# Fitting an antibody to ribosomal protein uL23

The surface this antibody covered was a stretch of largely hydrophobic strands, bordered by the end of a helix, some loops and both tails of the chain. It belonged to large ribosomal subunit protein uL23 from Candidatus Magasanikbacteria.

Here was the target: MAKVGSSVLVMPLLSEKTTLQETMGQYTFVIEDSATKVEVKKAVTALYGVKPVRVNIVRMDGKQVRFGKRMGQRANYKKAIVTLPKGKQISIHAGV

And here was the starting antibody Fv: VH: EVQLQQSGAELVRPGALVKLSCKASGFSIFISPIHWVKQRPEQGLELIGWIFPLEGKIIYDPKFQDKASITADTSSNTAYLQLSSLTSEDTAVYYCARLVFVVLKYWGQGTTLTVSS VL: DIKMTQSPSSMSASLGESVTITCKASRDIKKLLSWYQQKPWKSPKTLIYYAKFLQDGVPSRFSGSGSGQDYSLTISSLESDDTATYYCLQLFKNPSTFGSGTKLELK

Here is the predicted structure of the unmutated complex.
């Protein structure tokens, strides 16, 4: 029944910036390149049971993330910033 | 289509070092954690560790901290597992797998490593 | 480390029966658990993610449930193709850990 979500969400992003955004009801996910705002909204609703009030998609320039540990190839990617209704939360702090 | 193609079987002697590869196609390893999993003959699955280049993370199960070294080359879209000081306990099939959300969704075909004197 | 206690270690059942395999975590894993099927000499195949969601292409006779520390996989109307070993995996806290596996055989 709930099959929409995993096809567009790749994984949650957890950093100092995204942790601060969570205090404001905002949650960030890496998403598939083809994902749309509507698909992301449906996926979050199906997986977490909370309907987002807004989804913003941001295309990121994939920079080297560490000091040349041969992990440095950059790839462009998309992320979605999902804003939840006031007072609603979802749990994304796991497995990362 | 997403695929993980692993390197071929290895037959090595105790004390040697081996480097196994996992070439990804259909997605970038930069944005997806790649996990390494060990399965000894007729035994269960054990996580060795994983790498996530976007966040610069490499995580090992403590049991493998001194045995395994996980790296990635995003320009060739390939993850590597290096195993050192090989013993008969290292004889196993080694899988790589791509994490998507909260599941190891895509698996390589496995690489058989045999450590024999 | 979070210990995953999987039971039973093996079982036999007849075609058409329903079976349940369980995994108990040593602490609350917040439904961050997945189920895998592995046939001899094959890579594991994903069945269930986030405790209850069916992976694309998996027959609906497979279902997952649970929360907190207690999770189960149910296979209804067993078919011969279901002969395999089943594993759970927690993805809540590093290092991620597998259950010990359940070998399912058909009578």
């Amino acid at each position: 029944m709930a099959k929409v979500g995993s096809s567009v969400l790749v994984m949650p992003l957890l950093s100092e910036k995204t942790t601060l955004q969570e205090t404001m009801g905002q949650y960030t996910f890496v998403i598939e390149d083809s994902a749309t705002k509507v698909e992301v909204k449906k996926a979050v609703t199906a997986l977490y049971g909370v309907k987002p009030v807004r989804v913003n998609i941001v295309r990121m320039d994939g920079k080297q993330v560490r000091f040349g540990k041969r992990m440095g190839q950059r790839a462009n990617y998309k992320k979605a910033i999902v804003t939840l209704p006031k007072g609603k939360q979802i749990s994304i702090h796991a497995g990362v | 289509e997403v695929q993980l193609q692993q390197s071929g079987a290895e037959l090595v002697r105790p004390g040697a070092l081996v480097k196994l590869s996992c070439k990804a196609s259909g997605f970038s390893i930069f944005i997806s954690p790649i996990h390494w999993v060990k399965q000894r003959p007729e035994q269960g699955l054990e996580l060795i560790g994983w790498i996530f280049p976007l966040e610069g993370k490499i995580i090992y199960d403590p049991k493998f901290q001194d045995k395994a070294s996980i790296t990635a080359d995003t320009s060739s879209n390939t993850a590597y597992l290096q195993l050192s000081s090989l013993t008969s306990e290292d004889t196993a099939v080694y899988y790589c797998a791509r994490l998507v959300f909260v599941v190891l969704k895509y698996w390589g075909q496995g690489t058989t490593l045999t450590v024999s004197s | 480390d979070i210990k995953m206690t999987q039971s039973p270690s093996s079982m036999s059942a007849s075609l058409g029966e329903s079976v349940t395999i369980t995994c108990k975590a040593s602490r609350d894993i917040k439904k961050l658990l997945s189920w895998y099927q592995q046939k001899p000499w094959k890579s594991p195949k994903t069945l269930i993610y986030y405790a209850k969601f069916l992976q694309d292409g998996v027959p609906s006779r497979f279902s997952g449930s649970g929360s907190g520390q207690d999770y189960s996989l149910t296979i209804s109307s067993l078919e011969s193709d279901d002969t395999a070993t089943y594993y759970c995996l927690q993805l809540f806290k590093n290092p991620s850990t597998f259950g010990s596996g359940t070998k399912l055989e058909l009578k």

Every structure and every shift in binding came from computation, not measurement. I'll mark binder residues HC for heavy chain or LC for light chain, so unmarked residues are the target's. Numbering ran sequentially along each chain.

At the outset, HC Phe101 made a backbone hydrogen bond with Val10 and leaned against the helix at Leu47 and Tyr48. Other heavy-chain residues covered Met11 and Tyr77, HC Arg98 formed a salt bridge with Glu32, and the light chain reached both tails. Each design was compared with the best so far, the baseline.

## HC Ile51 to Val, LC Asp56 to Thr

HC Ile51 only grazed Met71, as LC Asp56 did Lys3. With both mutations, predicted affinity was about the same, and the baseline stayed.

HC Val51 now met Phe67, while LC Thr56 found no lasting partner. Other gains at Phe67 may have been offset by a contact lost at Gln73.

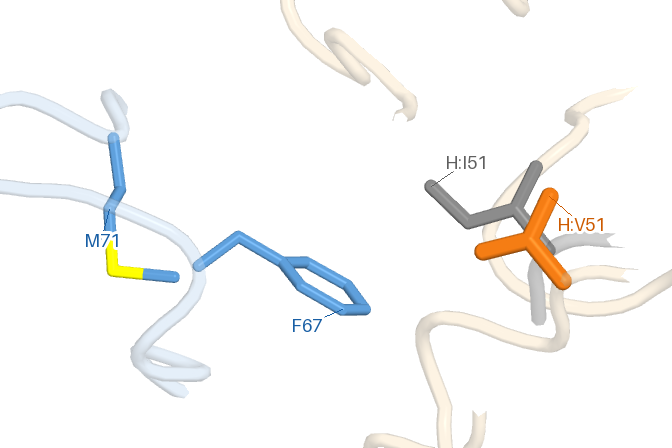
HC Ile51 to Val beside Phe67 and Met71, with the old side chain gray, the new one orange and target residues blue. Throughout, dashed lines are the polar contacts of just the one model drawn; the discussion ignores those that don't recur across predictions.

## HC Pro53 to His, HC Lys105 to Glu, LC Tyr49 to Leu, LC Phe53 to Tyr

HC Pro53 brushed Met71, and HC Lys105 brushed Ser6. LC Tyr49 hydrogen-bonded to that serine, and LC Phe53 rested on Leu47. This design ranked lower and was dropped.

The antibody could not be placed reliably, so there were no new contacts to explain why.

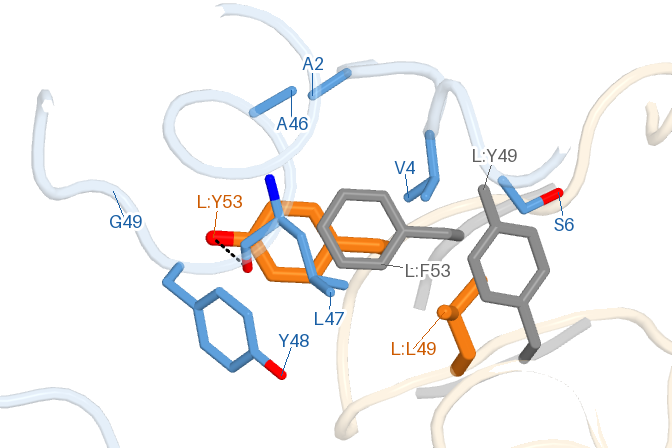
LC Phe53 to Tyr and LC Tyr49 to Leu, near Val4, Ser6 and Leu47.

## HC Ser28 to Gln, HC Val100 to Leu

HC Ser28 just reached Ala75, and HC Val100 skimmed Ser6, Leu9 and Val10. Predicted affinity increased, and both mutations entered the baseline.

HC Gln28 lay against Ala75 and hydrogen-bonded to the Asn76 backbone, while HC Leu100 settled onto Val10. Longer side chains probably closed gaps, though we can't credit either alone.

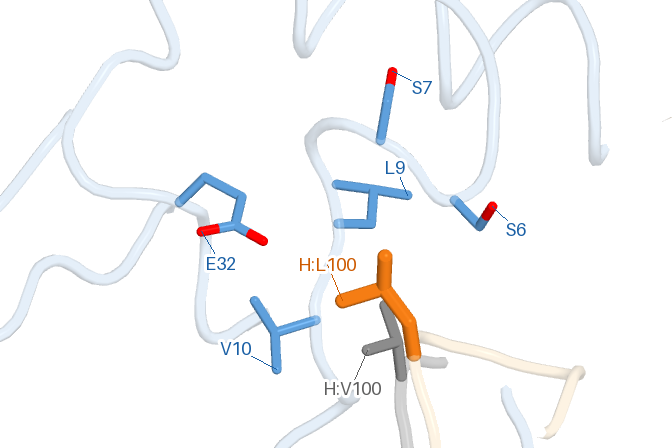
HC Val100 to Leu, near Ser7, Leu9, Val10 and Glu32.

## HC Phe30 to Asp, HC Lys105 to Ser, LC Leu32 to Thr, LC Tyr49 to Phe

In this baseline, HC Phe30 lay against Arg74 and Tyr77, and HC Lys105 grazed Ser6 and Ser7. LC Leu32 met His93, and LC Tyr49 met Leu47. The mutations were predicted to weaken binding, and none was kept.

No trustworthy arrangement emerged. Making two hydrophobic contacts polar may have hurt, but that is only an inference.

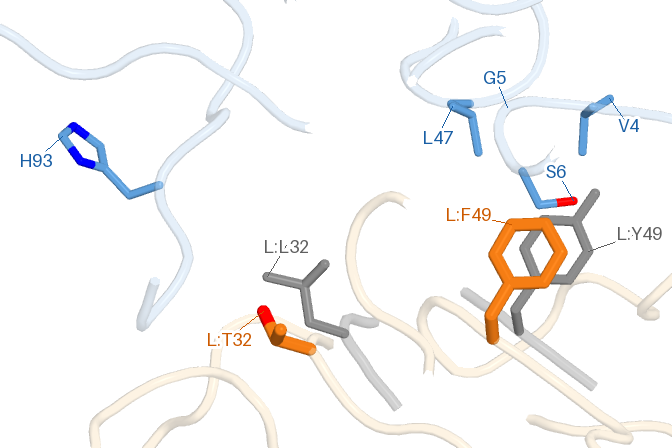
LC Tyr49 to Phe and LC Leu32 to Thr, near Ser6, Leu47 and His93.

## HC Leu99 to Pro

HC Leu99 made only glancing contact with Val10 and Met11. With proline there, the design ranked far lower, so leucine stayed.

The complex was too uncertain to read. Proline restricts the backbone and lacks an amide hydrogen, so it may have distorted the loop that paired with Val10.

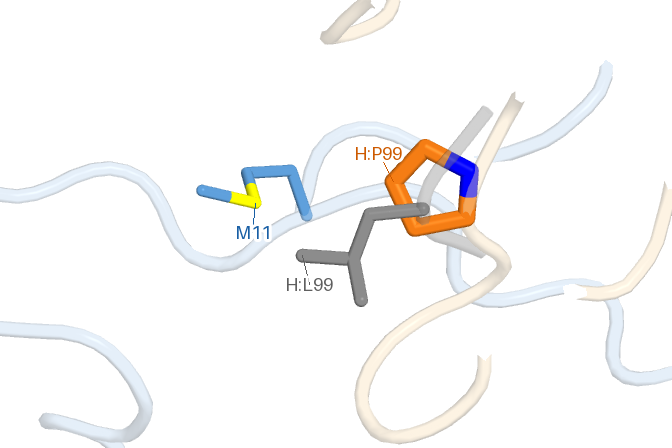
HC Leu99 to Pro, beside Met11.

## HC Leu54 to Tyr, HC Glu55 to Val, HC Leu100 to His, LC Phe92 to Ile

HC Leu54 rested on Tyr77, HC Leu100 on Val10 and LC Phe92 on His93, while HC Glu55 skimmed Leu13 and Leu14. Predicted affinity decreased sharply, and the baseline held.

Again, no dependable placement was found. A polar histidine against Val10 was one suspect, but no mutation was isolated.

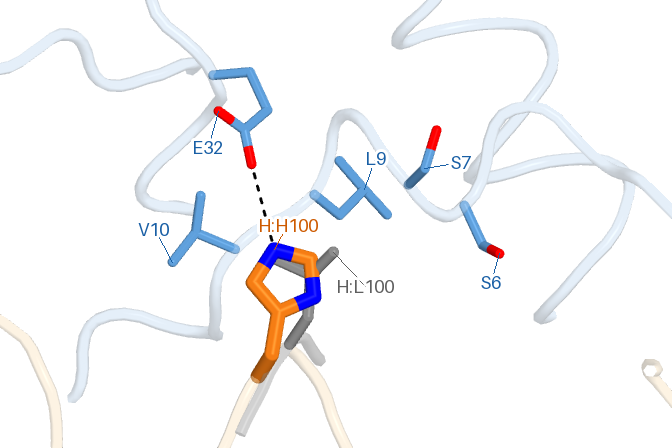
HC Leu100 to His, near Ser7, Leu9, Val10 and Glu32.

## HC Phe101 to Leu, LC Leu32 to Gly

HC Phe101 sat among Ser6, Leu9, Pro12, Phe29, Leu47 and Tyr48, and LC Leu32 touched His93. The modelled interaction got stronger, giving us a new baseline.

HC Leu101 gave up Ser6 and Tyr48 but kept the rest of the pocket and the backbone bond to Val10. LC Gly32 scarcely reached His93, while HC Trp50 gained Val96 and LC Tyr49 gained Ser6. Perhaps leucine fitted this hydrophobic pocket more easily than a rigid ring, although glycine could also have contributed.

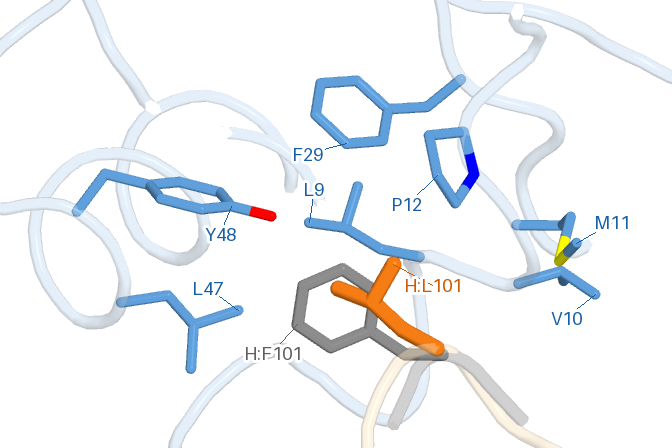
HC Phe101 to Leu, among Leu9, Pro12, Phe29, Leu47 and Tyr48.

## LC Gly32 to Val

With no side chain, LC Gly32 offered His93 very little. Valine was predicted to strengthen binding and was carried forward.

LC Val32 pressed against His93, and HC Leu101 picked up that histidine while losing Phe29. This time one mutation earned the credit, probably by giving the histidine ring a small hydrophobic support.

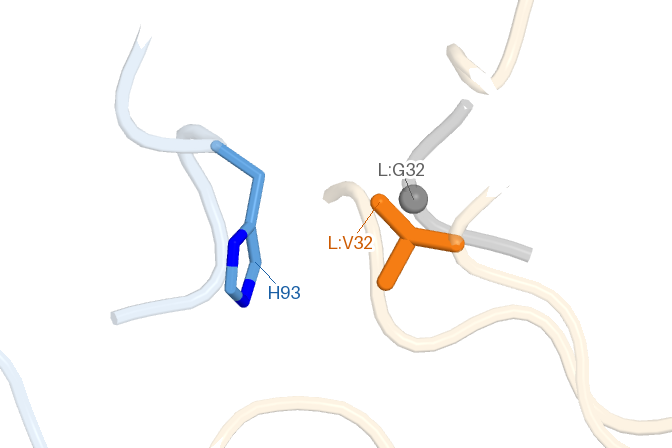
LC Gly32 to Val, beside His93.

## HC Phe30 to Tyr, HC Leu54 to Tyr, HC Leu101 to Tyr, LC Lys93 to Pro

HC Phe30 touched Arg74 and shared Tyr77 with HC Leu54. HC Leu101 engaged Leu9, Val10, Pro12 and His93, and LC Lys93 grazed Ala94 and Gly95. The modelled interaction got much weaker, and the design was set aside.

HC Tyr54 hydrogen-bonded to Tyr77, and HC Tyr101 to Tyr48, but the latter lost His93. HC Tyr30 and LC Pro93 had no stable partners, and bonds to Asn76 and Val96 vanished. A looser hold on the C-terminal tail may have outweighed the new bonds.

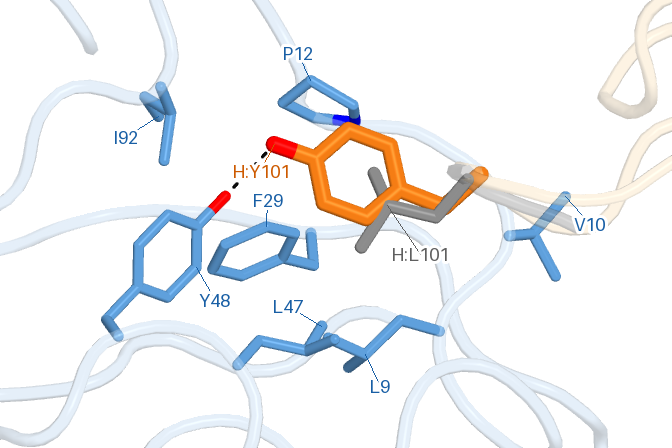
HC Leu101 to Tyr, among Leu9, Pro12, Phe29 and Tyr48.

## HC Leu101 to Phe, LC Tyr49 to Leu

HC Leu101 bridged the pocket and His93, while LC Tyr49 hydrogen-bonded to the Val4 backbone. This pair ranked far lower and was discarded.

HC Phe101 kept Val10 and Pro12 but traded Leu9 and His93 for Leu47 and Tyr48. LC Leu49, lacking a hydroxyl, lost the Val4 bond, and bonds to Leu14 and Val96 went too. Either mutation could have been responsible.

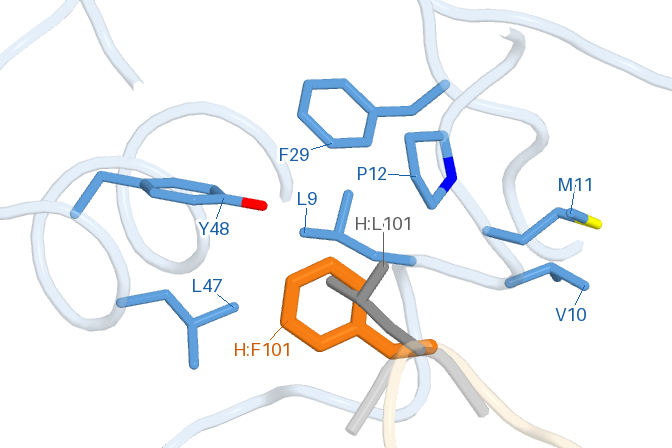
HC Leu101 to Phe, among Leu9, Pro12, Leu47 and Tyr48.

## LC Tyr50 to Arg

LC Tyr50 lay against Leu47 and hydrogen-bonded to its backbone. Arginine brought a large decrease in predicted affinity, so tyrosine remained.

LC Arg50 still touched Leu47 but made no such bond. Despite some gains elsewhere, heavy-chain contacts with Pro12, Leu14 and Val96 were lost. The helix end seemed to suit a ring with a well-placed hydroxyl better than a flexible, charged chain.

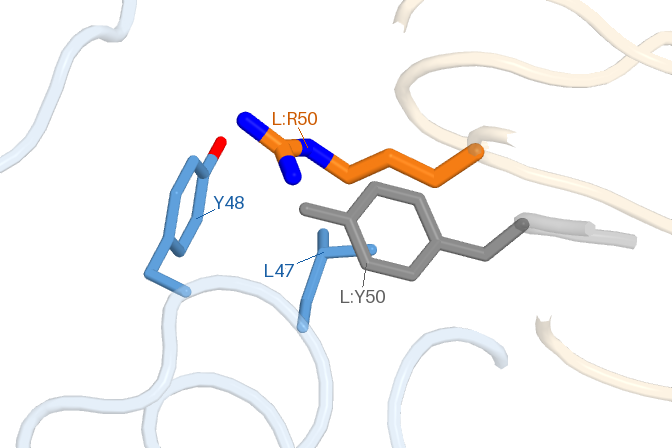
LC Tyr50 to Arg, beside Leu47 and Tyr48.

## HC Phe30 to Leu, HC Ile31 to Val, HC Pro33 to Ala, LC Phe92 to Tyr

HC Phe30 covered Arg74 and Tyr77, HC Ile31 covered Val30 and Tyr77, and HC Pro33 met Met11. LC Phe92 rested on His93, with backbone bonds to Ala94 and Gly95. The design ranked higher and became the baseline.

HC Leu30 made no persistent contact, while the other three kept their partners. Elsewhere, HC Leu101 regained Phe29 and LC Phe53 reached Val4. A slimmer loop may have let the antibody settle, but the contacts singled out no mutation.

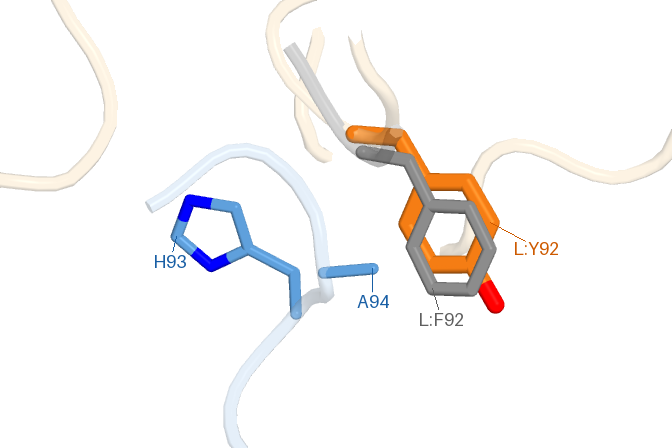
LC Phe92 to Tyr, beside His93 and Ala94.

## HC Val102 to Ala

HC Val102 only brushed Ser6, Leu47 and His93. Shortening it was predicted to weaken binding greatly, and valine was retained.

HC Ala102 had no consistent partner, and other residues even gained contacts, so the interface did little to explain a drop this large. Valine may have braced its loop or filled space between helix and tails.

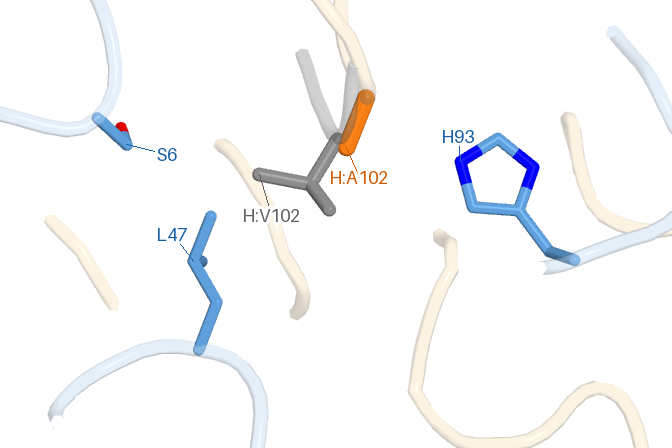
HC Val102 to Ala, near Ser6, Leu47 and His93.

## HC Leu54 to Tyr, LC Lys30 to Ser

By now HC Leu54 only skimmed Leu13 and Tyr77, and LC Lys30 had no regular partner. The modelled interaction was essentially unchanged, and the baseline stood.

HC Tyr54 met Leu13 and hydrogen-bonded to Glu16, while LC Ser30 stayed unengaged. Bonds appeared at Leu9 and Glu32 but disappeared at Asn76 and Val4, plausibly an even trade.

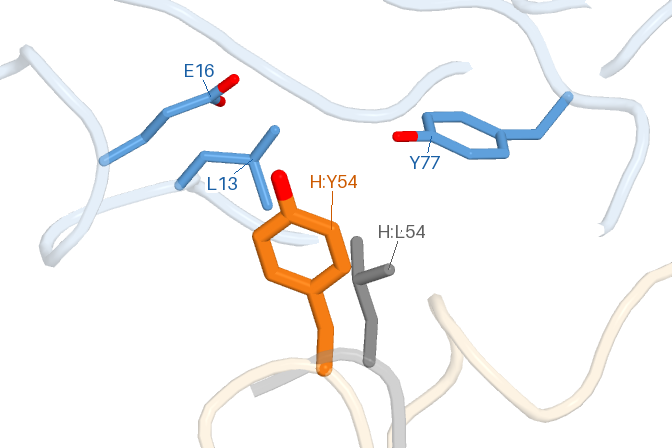
HC Leu54 to Tyr, near Leu13, Glu16 and Tyr77.

## LC Lys30 to Ser, LC Lys31 to Asn

Neither lysine was in sustained contact with the target. The design ranked about level with the baseline and was not adopted.

The replacements stayed clear too, which probably explained the tie. New bonds elsewhere, to Gln73 and Leu9, brought no evident benefit.

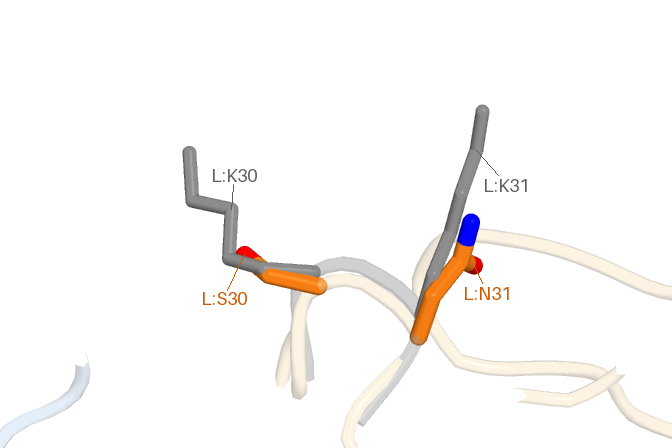
LC Lys30 to Ser and LC Lys31 to Asn, with no target residue close enough to draw.

## The design that emerged

The best design carried HC Gln28, HC Leu30, HC Val31, HC Ala33, HC Leu100, HC Leu101, LC Val32 and LC Tyr92. It ranked far higher than the start, with a confidently predicted interface.

Here was its sequence: VH: EVQLQQSGAELVRPGALVKLSCKASGFQILVSAIHWVKQRPEQGLELIGWIFPLEGKIIYDPKFQDKASITADTSSNTAYLQLSSLTSEDTAVYYCARLLLVVLKYWGQGTTLTVSS VL: DIKMTQSPSSMSASLGESVTITCKASRDIKKVLSWYQQKPWKSPKTLIYYAKFLQDGVPSRFSGSGSGQDYSLTISSLESDDTATYYCLQLYKNPSTFGSGTKLELK

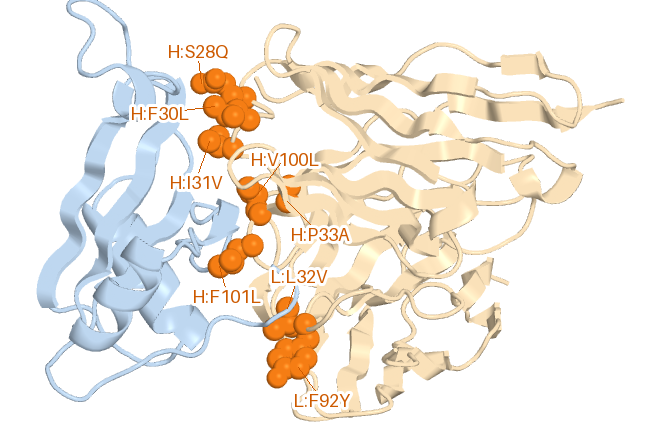
The whole final complex, with the target pale blue, the binder pale orange and side chains that differ from the start as orange spheres.

So what did this target want? At the center, the predictions favored aliphatic side chains: HC Leu100 on Val10, HC Leu101 among Leu9, Pro12, Phe29 and His93 with its backbone bonded to Val10, and LC Val32 supporting His93. Small HC Val31 covered Val30 and Tyr77, while HC Ala33 joined the rings of HC Trp50 and HC Phe52 around Met11.

Around that center, they favored polar groups reaching the target's backbone: HC Gln28 to Asn76, HC Glu55 to Leu14, HC Lys57 to Val96, LC Tyr49 to Val4 and LC Tyr50 to Leu47. HC Arg98 paired with Glu32, and aromatic LC Tyr92 lay along the C-terminal tail.

The predictions argued most directly against proline at HC 99, alanine at HC 102 and arginine at LC 50. Restoring a ring at HC 101 or replacing LC Tyr49 also fared poorly, though only alongside other mutations. And they favored keeping HC Leu99 and HC Val102, even though both hardly reached the target.